Biochemist: A tryptophan sits on a helix at this site, just ahead of a loop with two prolines. The protein is an antitoxin Xre/MbcA/ParS-like toxin-binding domain-containing protein from Roseivivax marinus.

The target sequence: MVDDMDDDSSTEARGLQRSRCTVVDGVPYLDPEQLAAEYATSAGSLLRTAGLAGSDVANYRSERVQERLREIVEIIDMHSRGLQETSVSHAWYRLMPLPGMGGKRAVDLVAEGHAGFVRHEIDRAFAGDGYA

The starting nanobody: EVQLVESGGGLVQAGGSLRLSCAASGFISLGVLRTWYRQAPGKEREWVAAILPGGITNYADSVKGRFTISRDNSKNTVYLQMNSLKPEDTAVYYCNVVEEDPSDDYEDYWGQGTQVTVSS

The two are predicted to dock like this:
């Protein structure tokens, strides 16, 4: 079995794991229904979280939808870092107010074009976790 | 339908402590985030602390290090331990739950609030 397995060692390859994708003509596309199942949410809610319309489910293979899905997947994977379920990190992305940002959430900041602030906050939270 | 009841508020001297409770009733297996907000007279409601399943927490800068949010899943209850209280912490404290709706609708549930008054 040359199934790259859902736990492929490459960070880039993790975003395109088969459990998240539908393959069309040999090309893997992030599939909102499969991502929603992984994140314990609905496909419509996932697309709304990505700043897209629910009608974009029918055209999810477009580059616009794929780019937005990749952005969310990268941030959620960064937050989970393999230490927790990605559904928990999706809940964090949608719901957790962030300090110093007036109570805005990651989803709000990314929609405003501030994904860099969100990535910085993830790094700061892990540095301040007292994990060691 | 989820109903939330806050308790534990009261009058306390500056420097003192209080522990707030937020008991949830109804089926909340879909509730993901539990949050405390507060609202002082004449001011807008502000976020205080939040907790996710799995124990991920976050705090407003004004309370970090003094307040601790925690959860007892067996009692379906969230707590806010408030230490080193200041007169500026005087407010009505509200708890909040977001219930994930499979129809893409989001519903927030709010308690009626509990008054905390910190005297100097």
């Amino acid at each position: 079995m040359v199934d790259d397995m859902d736990d492929d060692s490459s960070t880039e390859a993790r975003g395109l794991q088969r459990s998240r994708c539908t393959v069309v003509d040999g090309v893997p596309y992030l599939d909102p229904e499969q991502l929603a199942a992984e994140y314990a949410t609905s496909a419509g809610s996932l697309l709304r979280t990505a700043g897209l319309a629910g009608s974009d489910v029918a055209n999810y293979r477009s580059e616009r939808v794929q780019e937005r899905l990749r952005e969310i997947v990268e941030i959620i994977d960064m937050h989970s870092r393999g230490l927790q379920e990605t559904s928990v990190s999706h809940a964090w992305y949608r719901l957790m107010p962030l300090p110093g940002m007036g109570g805005k959430r990651a989803v709000d900041l990314v929609a405003e074009g501030h994904a860099g602030f969100v990535r910085h906050e993830i790094d700061r939270a892990f540095a301040g976790d007292g994990y060691a | 339908e989820v109903q939330l009841v806050e308790s534990g508020g009261g009058l306390v001297q500056a420097g003192g402590s209080l522990r707030l409770s937020c008991a949830a009733s109804g089926f909340i297996s879909l509730g993901v985030l539990r949050t405390w907000y507060r609202q002082a007279p004449g001011k807008e409601r502000e976020w205080v602390a939040a907790i996710l399943p799995g124990g991920i927490t976050n705090y407003a800068d004004s309370v970090k290090g003094r307040f601790t949010i925690s959860r007892d899943n067996s009692k379906n209850t969230v707590y806010l331990q408030m230490n080193s209280l200041k007169p500026e912490d005087t407010a009505v404290y509200y708890c909040n739950v977001v219930e994930e709706d499979p129809s893409d609708d989001y519903e927030d549930y709010w308690g009626q609030g509990t008054q905390v008054t910190v005297s100097s």

How do they meet?

Structural biologist: All structures and binding changes here come from computation, not experiment. Numbering is sequential along each chain, without an antibody scheme. The nanobody's Leu33, Trp47, Leu52 and Asn58 cover the target's stretch from Ala91 to Pro99, including that tryptophan, Trp92. CDR3 reaches target Ser45, Arg94 and Leu95.

Biochemist: What does R34Y+D104G do to the nanobody?

Structural biologist: Predicted binding is improved, making this candidate the reference, our running best. Position 34 in CDR1 has no steady contact either way. In CDR3, Asp104 rested against target Ser45, which glycine only grazes, while framework Trp47 gains target Gly103. Glycine may let the loop settle, but neither swap is isolated.

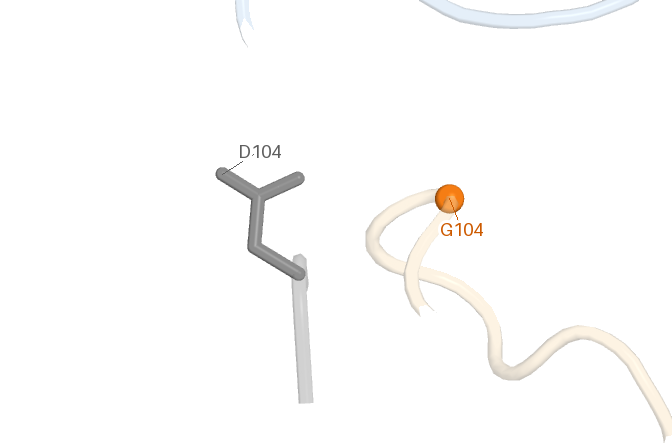
D104G, with the old binder overlaid on the new pose; close-ups show old side chains gray, new ones orange and any target residues blue. The close-ups each come from a single predicted structure, whose polar contacts are dashed; the description keeps to bonds found in a majority of the models.

Biochemist: And G55V+N58W+S103F+G104Y?

Structural biologist: Predicted affinity falls sharply, with no reliable pose. All four add bulk. Asn58 in CDR2 hydrogen-bonds to the backbone of target Pro97, and tryptophan may not fit there.

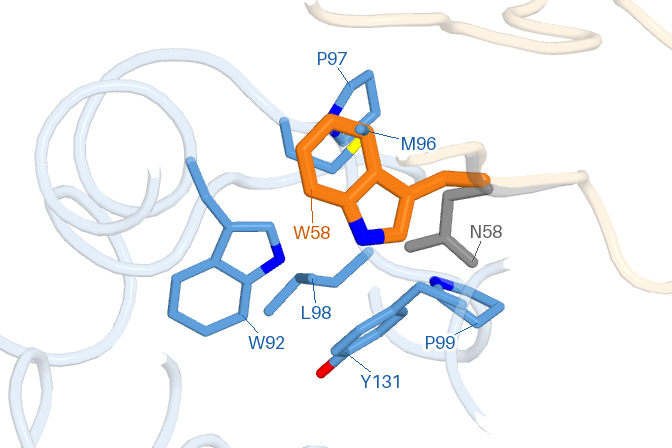
N58W overlaid on the reference pose, near target Met96 and Pro97.

Biochemist: What about Y59F+D105E?

Structural biologist: Predicted binding is essentially unchanged, so the reference stays. Either ring at 59 merely brushes target Pro99, and glutamate keeps aspartate's salt bridge to target Arg48. A new hydrogen bond from Gly104 to target Thr41 brings no evident benefit.

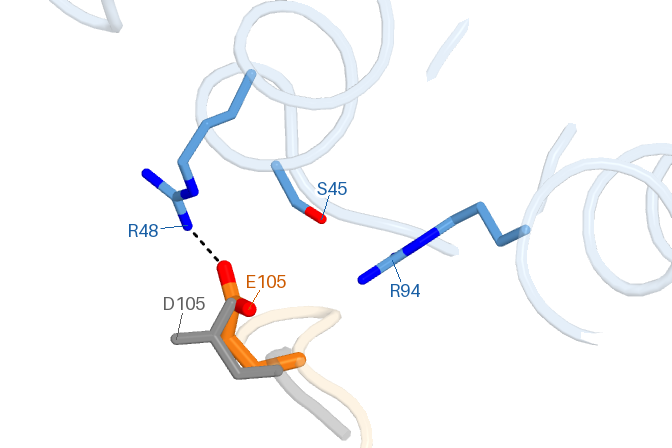
D105E beside target Ser45, Arg48 and Arg94.

Biochemist: How does L33W+T57I+Y59F+D105L fare?

Structural biologist: Predicted binding is greatly reduced, and the pose is uncertain. Tryptophan may crowd target Leu95 and Met96, where Leu33 of CDR1 nestles, and leucine at 105 cannot form the salt bridge.

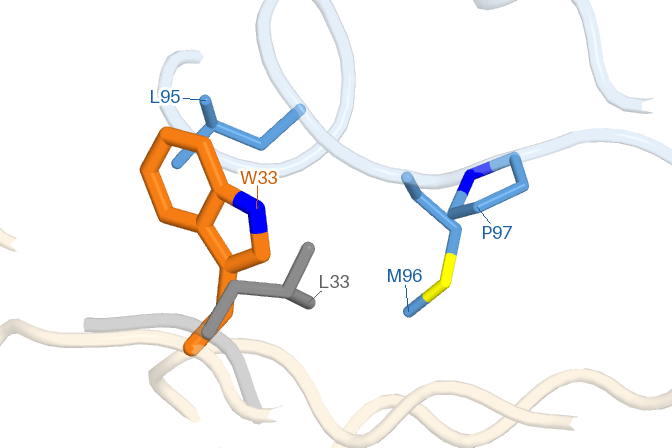
L33W overlaid on the reference pose, near target Leu95 and Met96.

Biochemist: Take N58M+G104N+D105Q+Y106E.

Structural biologist: Predicted affinity drops steeply, leaving no trustworthy structure. Possible costs include Asn58's hydrogen bond, Asp105's charge and Tyr106's contact with target Arg94 and Leu95.

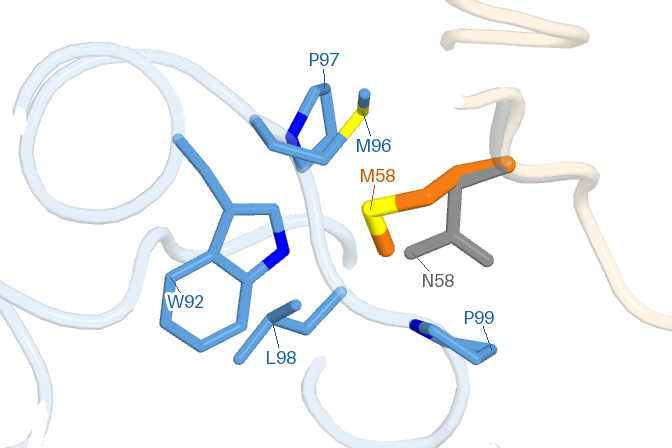
N58M overlaid on the reference pose, near target Met96 and Pro97.

Biochemist: What happens with G54R+E100Q+S103D+Y106D?

Structural biologist: Predicted affinity rises, and all four carry forward. Arg54 gives a previously idle CDR2 position a salt bridge to target Glu85. Glu100 only skimmed target Ala40; glutamine hydrogen-bonds to that backbone and to target Thr41. The backbone of Asp103 bonds to target Ser42. Asp106 turns tyrosine's packing against target Arg94 into a salt bridge, still touching Leu95. Better polar pairing probably helps, though the credit is shared.

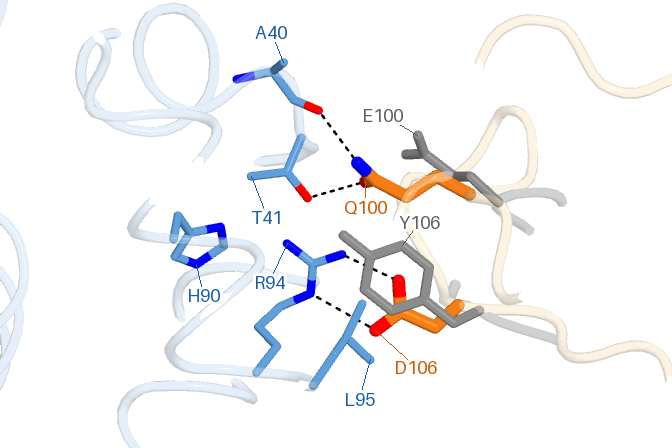
E100Q and Y106D with target Ala40, Thr41, Arg94 and Leu95.

Biochemist: And L33Y+I56N?

Structural biologist: There is a large fall in predicted affinity, and the nanobody sits differently. Tyr33 hydrogen-bonds to target His90 and touches Ala91 and Leu95, but loses Met96. Asn56 gives up isoleucine's nonpolar contact with target Leu83. The new hydrogen bond apparently cannot compensate.

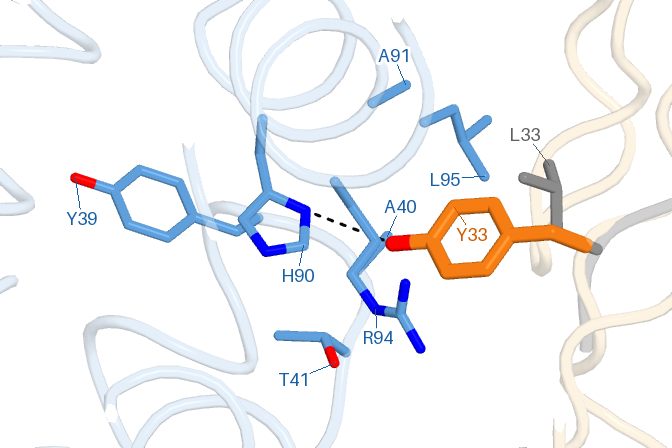
L33Y near target His90, Ala91 and Leu95, with the old binder overlaid on the new pose.

Biochemist: Where does L33N+L52I+G104D land?

Structural biologist: Far below the reference in predicted binding. Ile52 retains leucine's contacts with target Ala91, Trp92 and Met96, but polar Asn33 loses Met96. Asp104 lacks glycine's backbone bond to target Ser45, and the bonds to target Thr41 and Ser42 go too, suggesting a disturbed CDR3.

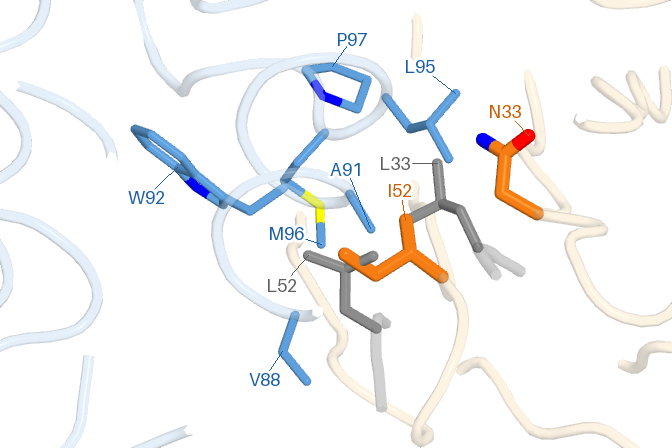
L52I and L33N against target Trp92, Leu95 and Met96.

Biochemist: What of L52Y+Q100R+G104K?

Structural biologist: Predicted binding is much reduced, with no dependable pose. Tyrosine may be awkward against target Trp92, and the other swaps put long, positive side chains where CDR3 bonded to target Thr41 and Ser45.

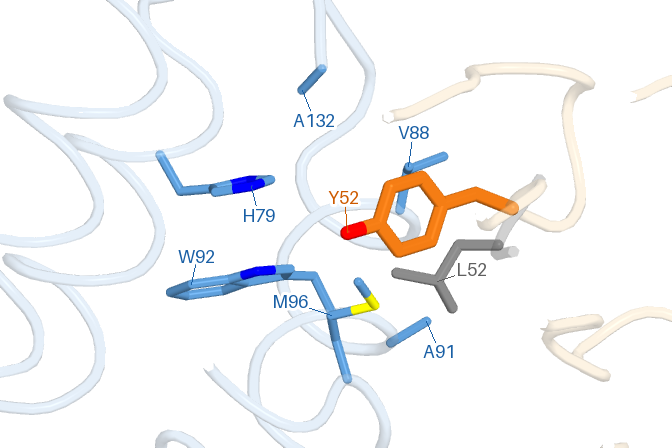
L52Y near target Ala91, Trp92 and Met96.

Biochemist: How about A50L+T57A?

Structural biologist: Predicted affinity plunges, and no convincing complex emerges. In CDR2, Ala50 lies against target Pro97, perhaps leaving no room for leucine. Thr57 hardly touches the target, but its loss could also matter.

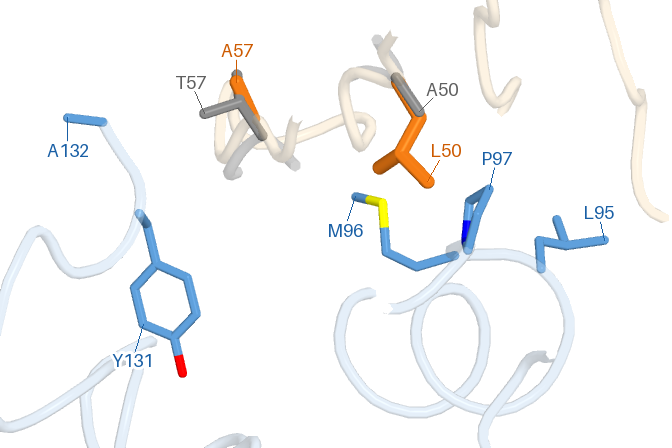
A50L and T57A overlaid on the reference pose, near target Pro97 and Tyr131.

Biochemist: And D105T+D106N?

Structural biologist: Predicted binding is reduced. Thr105 lets go of target Arg48, while Asn106 keeps just a hydrogen bond to target Arg94. Neighboring bonds to target Thr41 and Ser42 also disappear. These arginines seem to prefer charged partners.

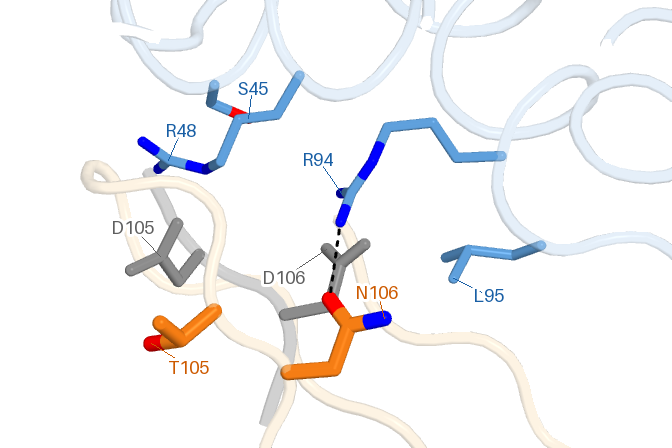
D106N and D105T facing target Arg48 and Arg94.

Biochemist: What comes of V32L+P53L+V98S?

Structural biologist: Predicted binding is improved, giving a new reference. Positions 32 in CDR1 and 98 in CDR3 touch target Leu95 before and after, and Leu53 loses proline's faint contact with target Val88. Arg54 now leans on Val88, and Ile56 gains target Met96 as Leu52 loses it. CDR2 may be resettling, but the contacts do not single out a cause.

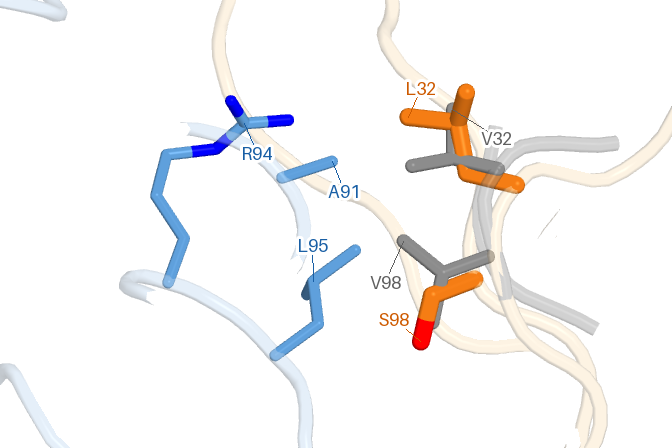
V32L and V98S around target Leu95.

Biochemist: Now S29F+D103G?

Structural biologist: Predicted affinity holds about level, and neither swap is kept. Position 29 in CDR1 stays clear of the target, though Ile56 slips off target Leu83. Gly103 preserves the bond to target Ser42, which uses the binder's backbone and so needs no side chain.

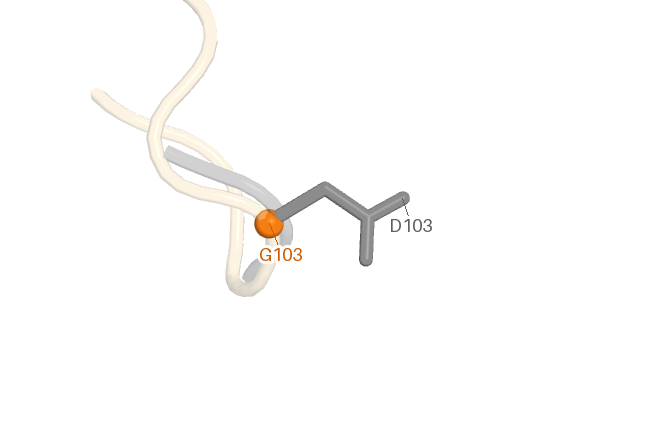
D103G, with no target residue near enough to draw.

Biochemist: What about T35S+L52V+R54T+N58I?

Structural biologist: Predicted affinity falls heavily, with no credible pose. Thr35 had no steady contact, but valine shortens the reach toward target Trp92, threonine cannot form a salt bridge with target Glu85, and isoleucine lacks Asn58's amide. Any could contribute.

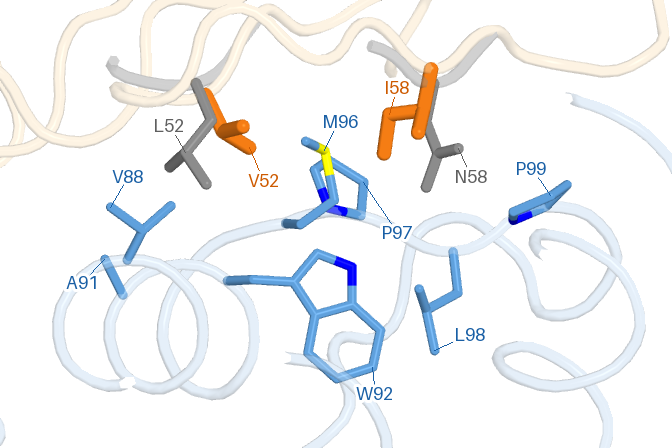
N58I and L52V overlaid on the reference pose, near target Trp92 and Pro97.

Biochemist: And R54S+N58V+G104S?

Structural biologist: Predicted binding is strongly reduced, in a different pose. Ser54 and Ser104 make no steady contacts, and Val58 leaves target Pro97 for Trp92. Losing polar anchors in both CDR2 and CDR3 may explain the shift.

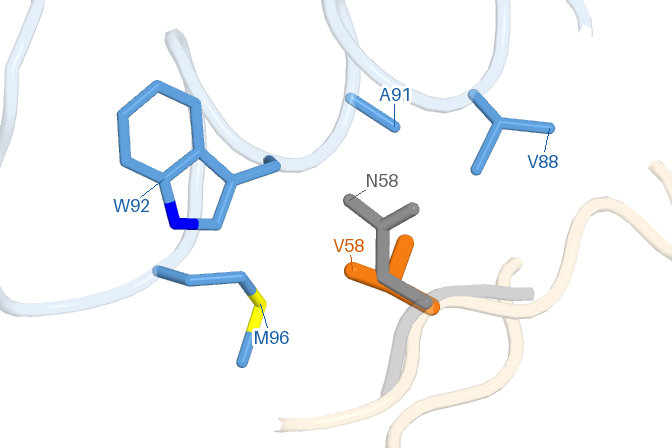
N58V near target Trp92, with the old binder overlaid on the new pose.

Biochemist: How does L33F+L52R+I56L+G104N compare?

Structural biologist: It is far weaker in predicted binding and cannot be placed reliably. Arginine brings charge to the nonpolar patch at target Ala91 and Trp92, while positions 33 and 104 both grow. Those are plausible causes only.

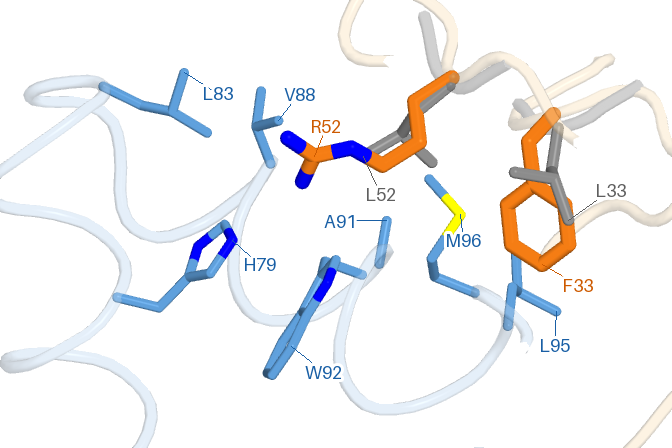
L52R and L33F overlaid on the reference pose, near target Trp92 and Leu95.

Biochemist: What does N58W+D103S+G104Q give?

Structural biologist: A steep loss of predicted affinity, without a settled pose. Since position 103 tolerated glycine, suspicion falls more on replacing Asn58 and Gly104, both hydrogen-bonded to the target.

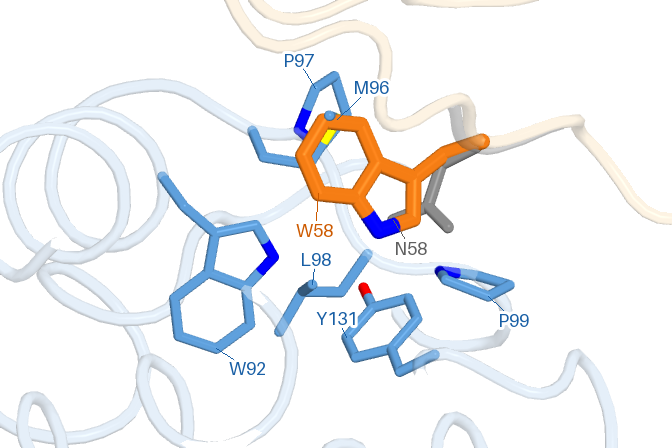
N58W overlaid on the reference pose, near target Pro97 and Pro99.

Biochemist: And L52F+G104N+D105E?

Structural biologist: Predicted affinity falls a long way. Phe52 adds target Val88 and Met96 to leucine's contacts, and Glu105 keeps target Arg48. But Asn104 loses the bond to target Ser45, Arg54 leaves target Glu85 and Val88, and Ile56 leaves target Leu83. The ring may displace its neighbors.

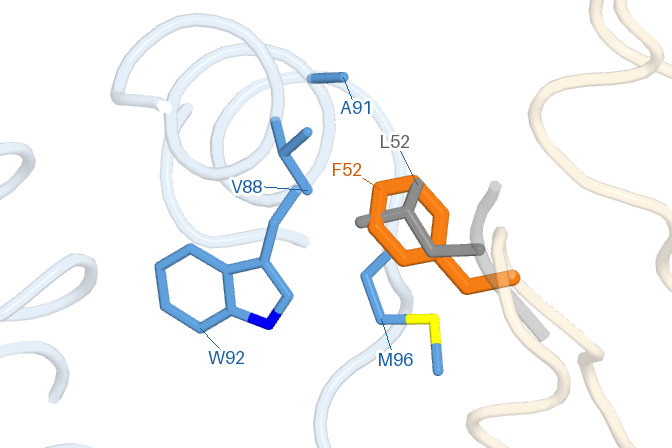
L52F against target Val88, Ala91, Trp92 and Met96.

Biochemist: Which design is best overall?

Structural biologist: The one combining R34Y+D104G, G54R+E100Q+S103D+Y106D and V32L+P53L+V98S. Its predicted binding is far better than the start's, and its interface is modelled with confidence.

Its sequence: EVQLVESGGGLVQAGGSLRLSCAASGFISLGLLYTWYRQAPGKEREWVAAILLRGITNYADSVKGRFTISRDNSKNTVYLQMNSLKPEDTAVYYCNVSEQDPDGDDEDYWGQGTQVTVSS

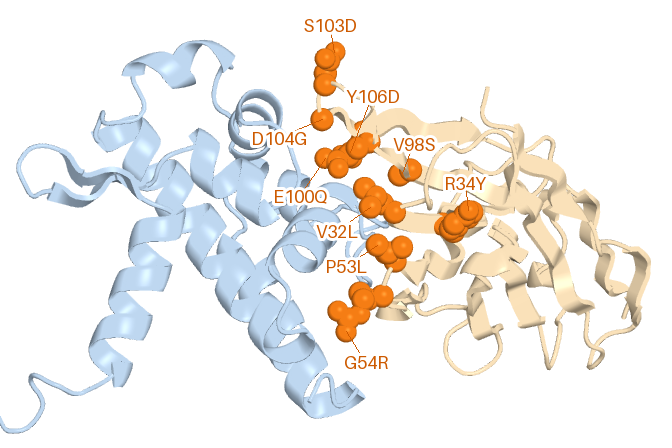
The final complex, target pale blue and nanobody pale orange, with changed side chains as orange spheres.

Biochemist: So what does this target want?

Structural biologist: The predictions favor a nonpolar center with modestly sized side chains: Leu32 and Leu33 on target Leu95, Leu52 on target Ala91 and Trp92, Ile56 on target Leu83 and Met96, and Ala50 with framework Trp47 on target Pro97. Asn58 supplies a hydrogen bond to that proline's backbone.

Around this, they favor matched charges: Arg54 for target Glu85, and acids at 105 and 106 for target Arg48 and Arg94. Gln100 and the backbone at 103 and Gly104 engage target Thr41, Ser42 and Ser45.

They argue against neutralizing those charges, enlarging 50, or replacing Leu33, Leu52, Asn58 or Gly104, even when a bigger residue adds contacts. Because the swaps always come in groups, each single preference remains an inference.